Interviewer: A methionine on one of the target's helices lies against both the first and third helices of this 94-residue minibinder. The target is a SnoaL-like domain-containing protein from Rachicladosporium.

Its sequence is: MSSLAAQKATVSDFIDYFTNWQLDAVAGLCAPGFIRNQQPSSSLGESEETAEVMLARLQGMGAIFTTPLNYGTKNFVHDGEAHKSSFEFVINADTKLGPLELQGVMMQTFTEDGKKVTRVDEFLDSKALEAFMAKVTAAMAGGEKEA

The starting binder is: MTREERLKLLEDYKKVLDRVEKGIRDVKAAPEITDADRKALEELETVVARFKDAAADFLADPDSDAAFRELNKQAHNLIMLLPKYEKMFKKHRR

The two are predicted to dock like this:
């Protein structure tokens, strides 16, 4: 399998594992030294995080989401020489705190053989994310009360 | 976001901190803990310390957008510890 073919397969696996909230499988795609950077930093601040930190945050979010996610993807671009792929996404999640629609662009950088992800740069709708995190904060501050 | 709104949000973050710190105390008071529990305590105490530092920096200058962004970043890390370690906290709840 060519490195580009492996890269495309890795993108597909990442989307599938994330959609089905299979976080151990997502972790398996992260190369040593993996970095996730959520943008825009002008709204979200410095957000480079290790795979360990990313997965911890996702484990917390998983307690709130209904899975599998409704995770739409389109406009894929793959560059095998740069070891980079990108796509547009839309998450439509039913959560215990109400619906979340989160749009963005994902860019992934890969190992030379295309089998692991070394970096994720994720540009997303920070207004939607911040509004949702305010709801999460209020729920966690209010204790274990159900809706 | 106004200064007043920022300070009110910090109040909510502090309620989350109280819950995390109680969880830490409960685990530390347990008669025996696993290696996984000890590893979790290291993460919990690290995140708590980072949050407290960010909160102190923010309180020193609540109008600083940079301090407020850092407070929010550390608070989100803190908040996500509750669902992540829910089973461990329930297991050791006193």
């Amino acid at each position: 399998m060519s490195s580009l073919a492996a890269q495309k397969a890795t993108v597909s696996d990442f989307i599938d594992y994330f959609t089905n909230w299979q976080l151990d499988a997502v972790a398996g795609l992260c190369a040593p030294g993996f970095i996730r950077n959520q943008q825009p930093s002008s709204s979200l601040g410095e957000s480079e995080e290790t795979a360990e930190v990313m997965l911890a945050r996702l484990q917390g979010m998983g307690a709130i989401f209904t899975t599998p996610l409704n995770y739409g993807t389109k406009n894929f671009v793959h560059d095998g020489e740069a070891h980079k792929s990108s796509f547009e996404f839309v998450i439509n999640a039913d959560t215990k705190l109400g619906p979340l629609e989160l749009q963005g662009v994902m860019m992934q950088t890969f190992t030379e053989d295309g089998k692991k992800v070394t970096r994720v740069d994720e540009f997303l709708d920070s207004k939607a994310l911040e509004a949702f995190m305010a709801k999460v904060t209020a729920a966690m501050a209010g204790g274990e009360k159900e809706a | 976001m106004t200064r007043e709104e920022r300070l009110k949000l910090l109040e909510d973050y502090k309620k989350v901190l109280d819950r995390v710190e109680k969880g830490i105390r409960d685990v530390k008071a347990a008669p025996e803990i696993t290696d996984a529990d000890r590893k979790a305590l290291e993460e919990l105490e690290t995140v708590v310390a980072r949050f407290k530092d960010a909160a102190a920096d923010f309180l020193a200058d609540p109008d600083s957008d940079a301090a407020f962004r850092e407070l929010n970043k550390q608070a989100h890390n803190l908040i996500m510890l509750l669902p992540k370690y829910e089973k461990m906290f329930k297991k050791h709840r006193r």

What surrounds that methionine?

Designer: That is target M140, met by binder V16, R19, I79, L82 and P83. The binder's third helix also crosses target A56 to M61 and reaches the loop around E46. All structures and binding effects here are computed estimates, untested by experiment.

Interviewer: Each round changes the baseline, the best design so far. Is K73H+R93N worth synthesizing for tighter binding?

Designer: No, it is predicted to bind worse. Binder K73 hydrogen-bonds to the backbone of target E46, which a shorter histidine may not reach, while R93 has no stable contact. The variant has no reliable pose, so that explanation is tentative.

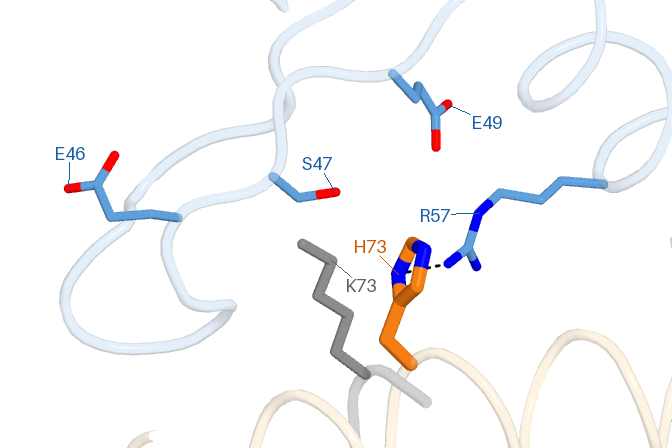
K73H near target E46, S47, E49 and R57, with the old side chain gray, the new one orange and target residues blue. These views use one predicted model apiece and draw its polar contacts as dashes; the description keeps to bonds found in a majority of the models.

Interviewer: Would E43D+R69D bind better or worse?

Designer: Worse, in the prediction. Binder E43 sits near the like-charged target E52, and aspartate keeps that charge. Binder R69, which grazes target S41 to S43 and G45, becomes short and negative. With no trustworthy pose, I can't separate the swaps.

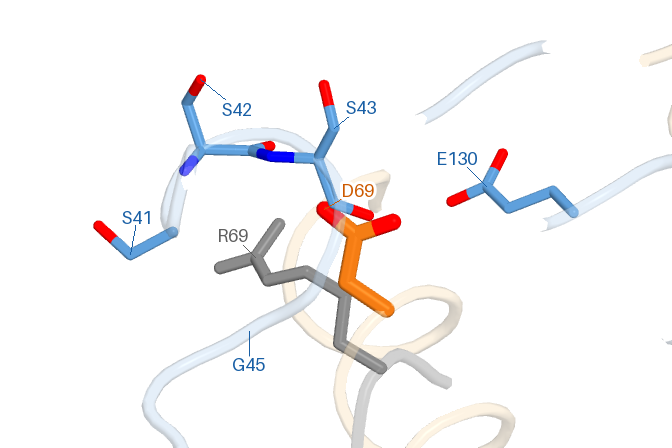
R69D near target S41, S42, S43, G45 and E130.

Interviewer: Does S64D+P83L make the binder less effective?

Designer: No, it is predicted to be far more effective and becomes the baseline. Binder position 64 stays off the interface. Leucine at 83 keeps proline's contacts with target G60 and M140 and adds A63. Binder K84 gains a hydrogen bond to target Q59, though I79 loses touch with M140. Leucine plausibly fills the space over the small G60 and A63 and steadies the helix, but it isn't tested alone.

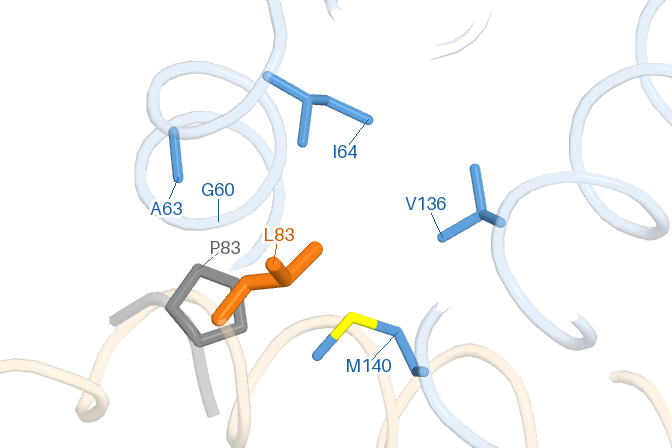
P83L among target G60, A63, I64, V136 and M140.

Interviewer: Is R69E+L83V bad news?

Designer: Yes, predicted binding falls sharply. Binder R69, against target S43, reverses charge, and valine shortens the side chain spanning target G60, A63 and M140. Either could matter, and no dependable pose emerges.

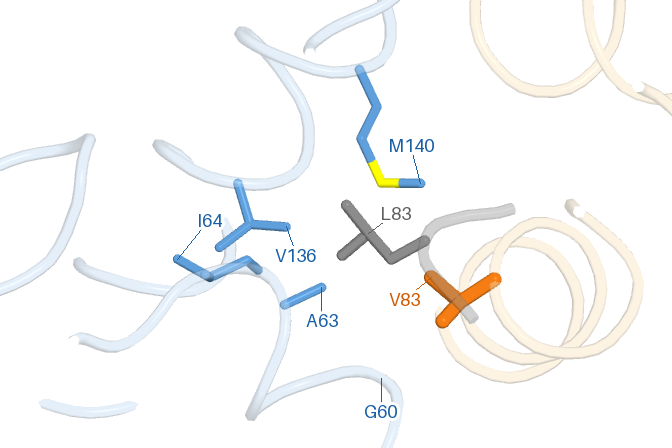
L83V among target G60, A63, I64, V136 and M140.

Interviewer: Does L83A+K84R help or hurt?

Designer: It is expected to hurt badly. Alanine touches only target I64, giving up G60, A63 and M140. Arginine keeps the hydrogen bond to target Q59 but leaves A56, and binder K73 loses its bond to target E46. I suspect the lost nonpolar contact at 83 most.

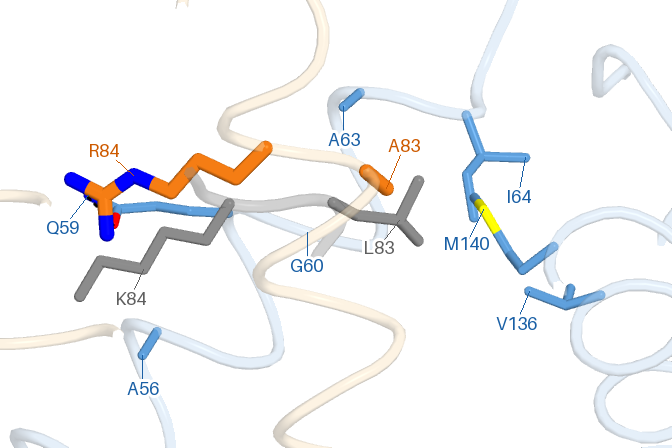
L83A+K84R near target A56, Q59, G60, A63, I64 and M140.

Interviewer: Is R19E worse than the baseline?

Designer: Yes, far worse in the model. Binder R19 lies against target M140 and donates a hydrogen bond to its backbone. Glutamate can't donate that bond, and its charge should be unwelcome at a helix's carbonyl-rich end. The variant's pose is uncertain, but this swap acts alone.

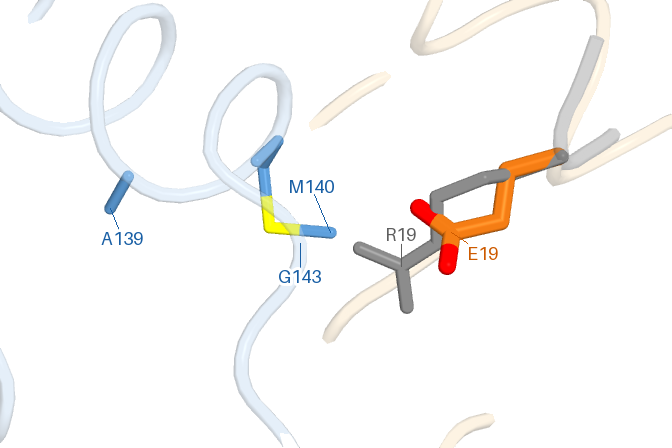
R19E beside target A139, M140 and G143.

Interviewer: Is L82V+L83I worth making?

Designer: No, it is predicted to bind far worse. Both positions still touch target M140, and 83 trades target A63 for I64. Binder I79 regains M140, but V16, R19 and M80 lose contact with target A141, M140 and R57, respectively. Both new side chains branch close to the backbone, which may suit this helix poorly.

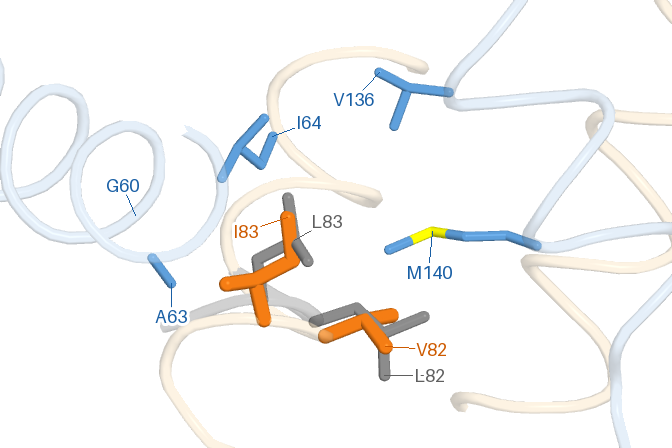
L82V+L83I near target G60, A63, I64, V136 and M140.

Interviewer: Should I expect better or worse from D12M+A49D?

Designer: Neither; predicted binding is about the same, so the baseline stays. Methionine extends binder position 12 from target A141 to T137 and A138, while binder 49 stays out of contact. K73 loses its bond to target E46, so gains and losses may cancel.

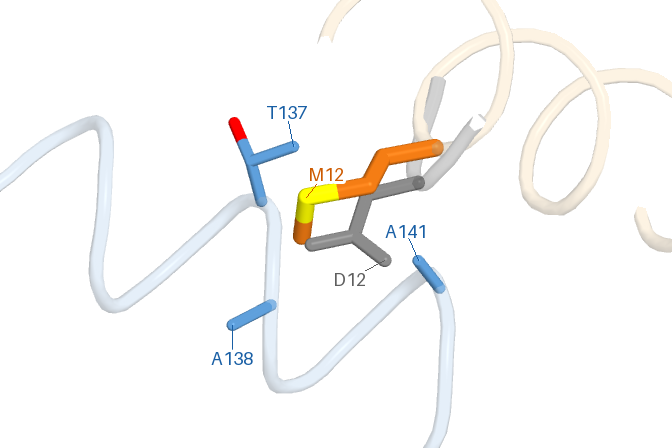
D12M beside target T137, A138 and A141.

Interviewer: Does K15R+K73R weaken the binder?

Designer: No, it is predicted to strengthen binding, and both swaps carry forward. Binder 15 still touches target A141. Position 73 exchanges its bond to target E46 for contact with S47, and binder R69 settles against target G45. Arginine may suit this acidic loop, though the contacts don't clearly explain the gain.

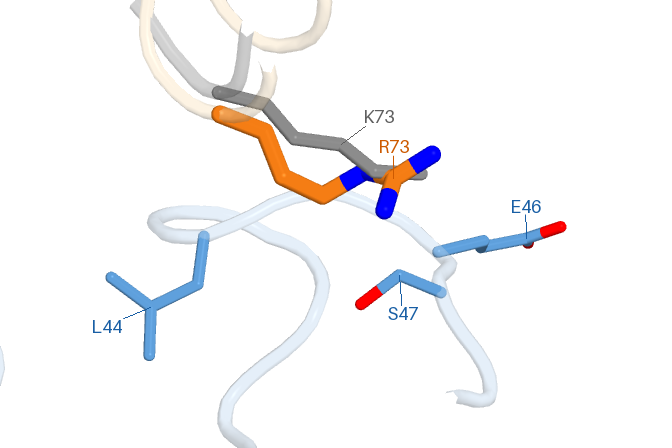
K73R beside target L44, E46 and S47.

Interviewer: Is E43M+L81S bad news?

Designer: Yes, modelled binding drops. Both original binder residues just graze target A56. Methionine reaches target E52, while serine makes no lasting contact. Losing leucine might destabilize the binder's helices, but that is a guess.

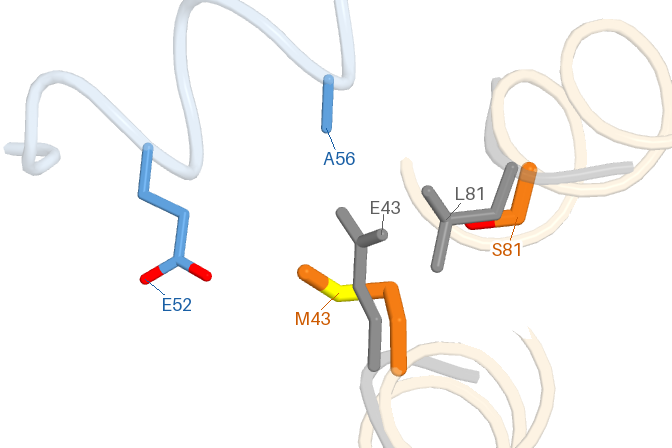
E43M+L81S near target E52 and A56.

Interviewer: K84M: help or hurt?

Designer: It hurts a great deal in the prediction. Methionine lies against target A56 and Q59 but lacks lysine's hydrogen bond to Q59. As this is a lone swap, I infer that the charged, bond-donating tip matters.

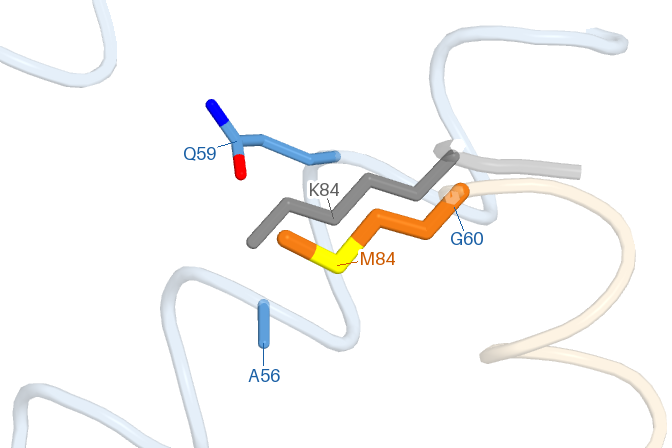
K84M beside target A56, Q59 and G60.

Interviewer: Does R73I+L83F fall below the baseline?

Designer: Yes, far below in computed binding. Isoleucine touches target G45 instead of S47. Phenylalanine keeps target G60 and M140 but trades A63 and I64, both reached by leucine in this baseline, for M61 and V136. The pose shifts, and binder N77 loses its hydrogen bond to target R57. The ring may be too bulky, though the swap at 73 could contribute.

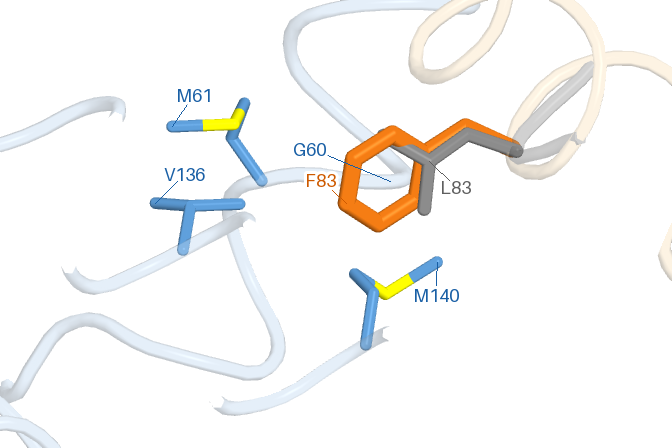
L83F near target G60, M61, V136 and M140, with the old binder laid onto the new pose.

Interviewer: Would R15K+L83I be worth synthesizing?

Designer: No, binding is expected to be much weaker. Lysine, restored at binder 15, still touches target A141. Isoleucine keeps target G60, I64 and M140 but again misses A63. That suggests shape matters at 83, although undoing R15 may cost something too.

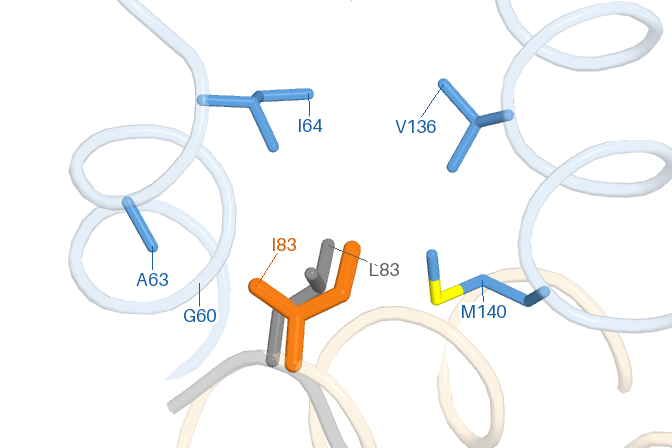
L83I among target G60, A63, I64, V136 and M140.

Interviewer: If I order E43D+K84E, do I get better or worse binding?

Designer: Much worse, by prediction. Binder E43 only brushes target A56, whereas K84 hydrogen-bonds to target Q59. No reliable pose forms, but removing that lysine's positive tip fits the K84M result.

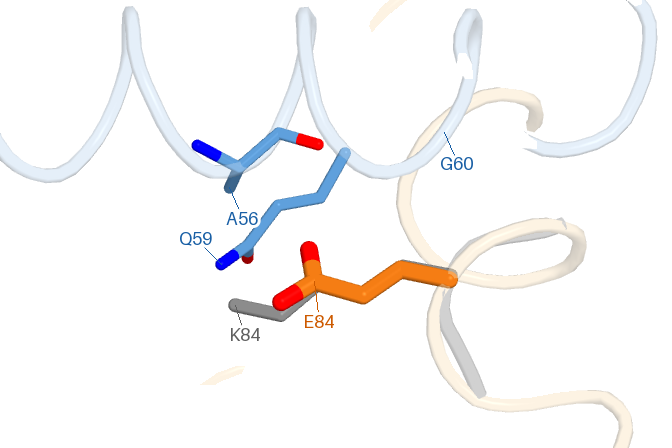
K84E near target A56, Q59 and G60, with the variant laid onto the earlier design's pose.

Interviewer: Does E70A make it less effective?

Designer: No, it is predicted to be more effective, giving a new baseline. Neither side chain at binder 70 holds a target contact. However, binder R69 gains contact with target S42, and R73 gains a hydrogen bond to target S47's backbone and a salt bridge with target E49. Removing the neighboring negative charge may free both arginines to face the target.

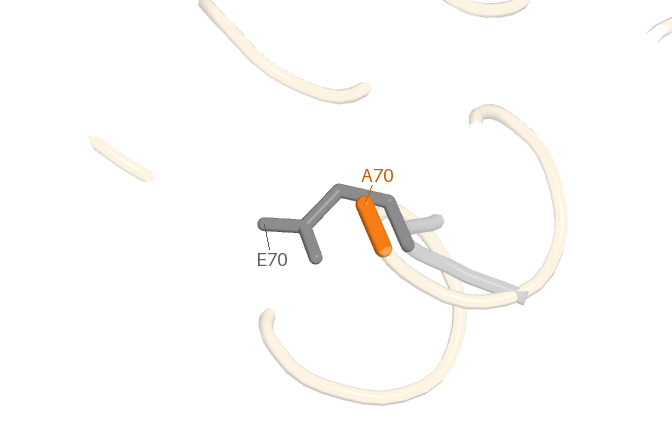
E70A, with no target residue close enough to be drawn.

Interviewer: Is R69Y bad news?

Designer: Neither good nor bad in the model, and arginine stays. Binder R69 hydrogen-bonds to the backbones of target S41 and S42. Tyrosine keeps only the S42 bond, but adds target L44 to the contacts with S42, S43 and G45. Broader contact may offset the lost bond.

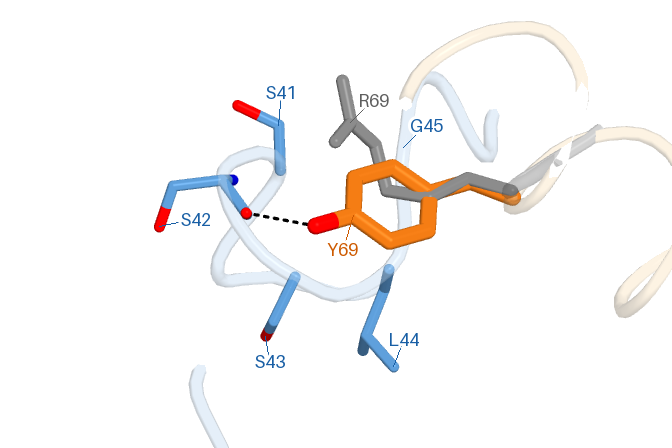
R69Y beside target S41, S42, S43, L44 and G45.

Interviewer: Does E43Y+L83V help or hurt?

Designer: It is predicted to hurt severely. Tyrosine rests against target V53 and A56, but valine loses target A63 and I64, and binder R73 loses its bond to target S47. Valine again looks too short, though the swaps aren't separated.

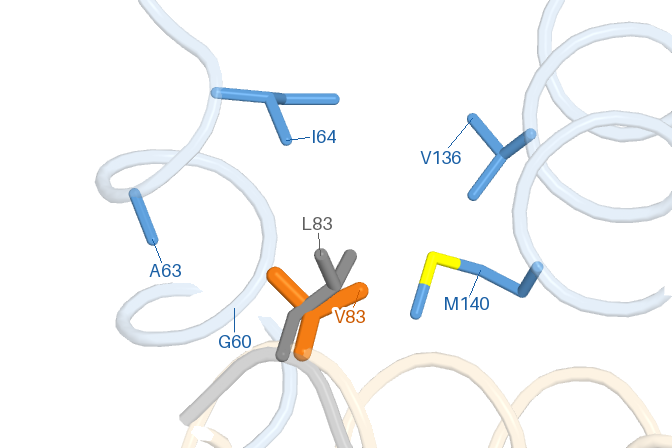
L83V among target G60, A63, I64, V136 and M140.

Interviewer: Which design comes out best overall?

Designer: The one carrying K15R+S64D+E70A+K73R+P83L. It is predicted to bind far better than the start, with a confidently modelled interface.

Its sequence is: MTREERLKLLEDYKRVLDRVEKGIRDVKAAPEITDADRKALEELETVVARFKDAAADFLADPDDDAAFRALNRQAHNLIMLLLKYEKMFKKHRR

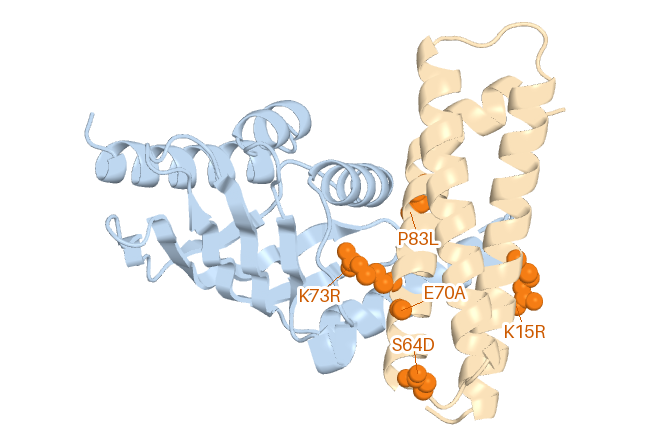
The final complex, with the target pale blue, the binder pale orange and side chains that differ from the start as orange spheres.

Interviewer: So what does this target want from a binder?

Designer: The predictions favor a nonpolar center: binder V16, I79, L82 and L83 around target M140, with binder M80 over target G60, M61 and M133. Leucine is favored at 83, where it spans target G60, A63, I64 and M140. Alanine, valine, isoleucine and phenylalanine there all accompany large predicted losses, though always with a second swap.

Around that center, they favor hydrogen-bond donors: binder R19 to target M140's backbone, K84 to Q59, and R73 to S47's backbone, with a salt bridge to E49. Binder 69 accepts arginine or tyrosine against the target's serines, and alanine beats glutamate at 70. The models argue against acidic residues at binder 19 and 70, and probably 69 and 84, and against trading K84's polar tip for nonpolar contact.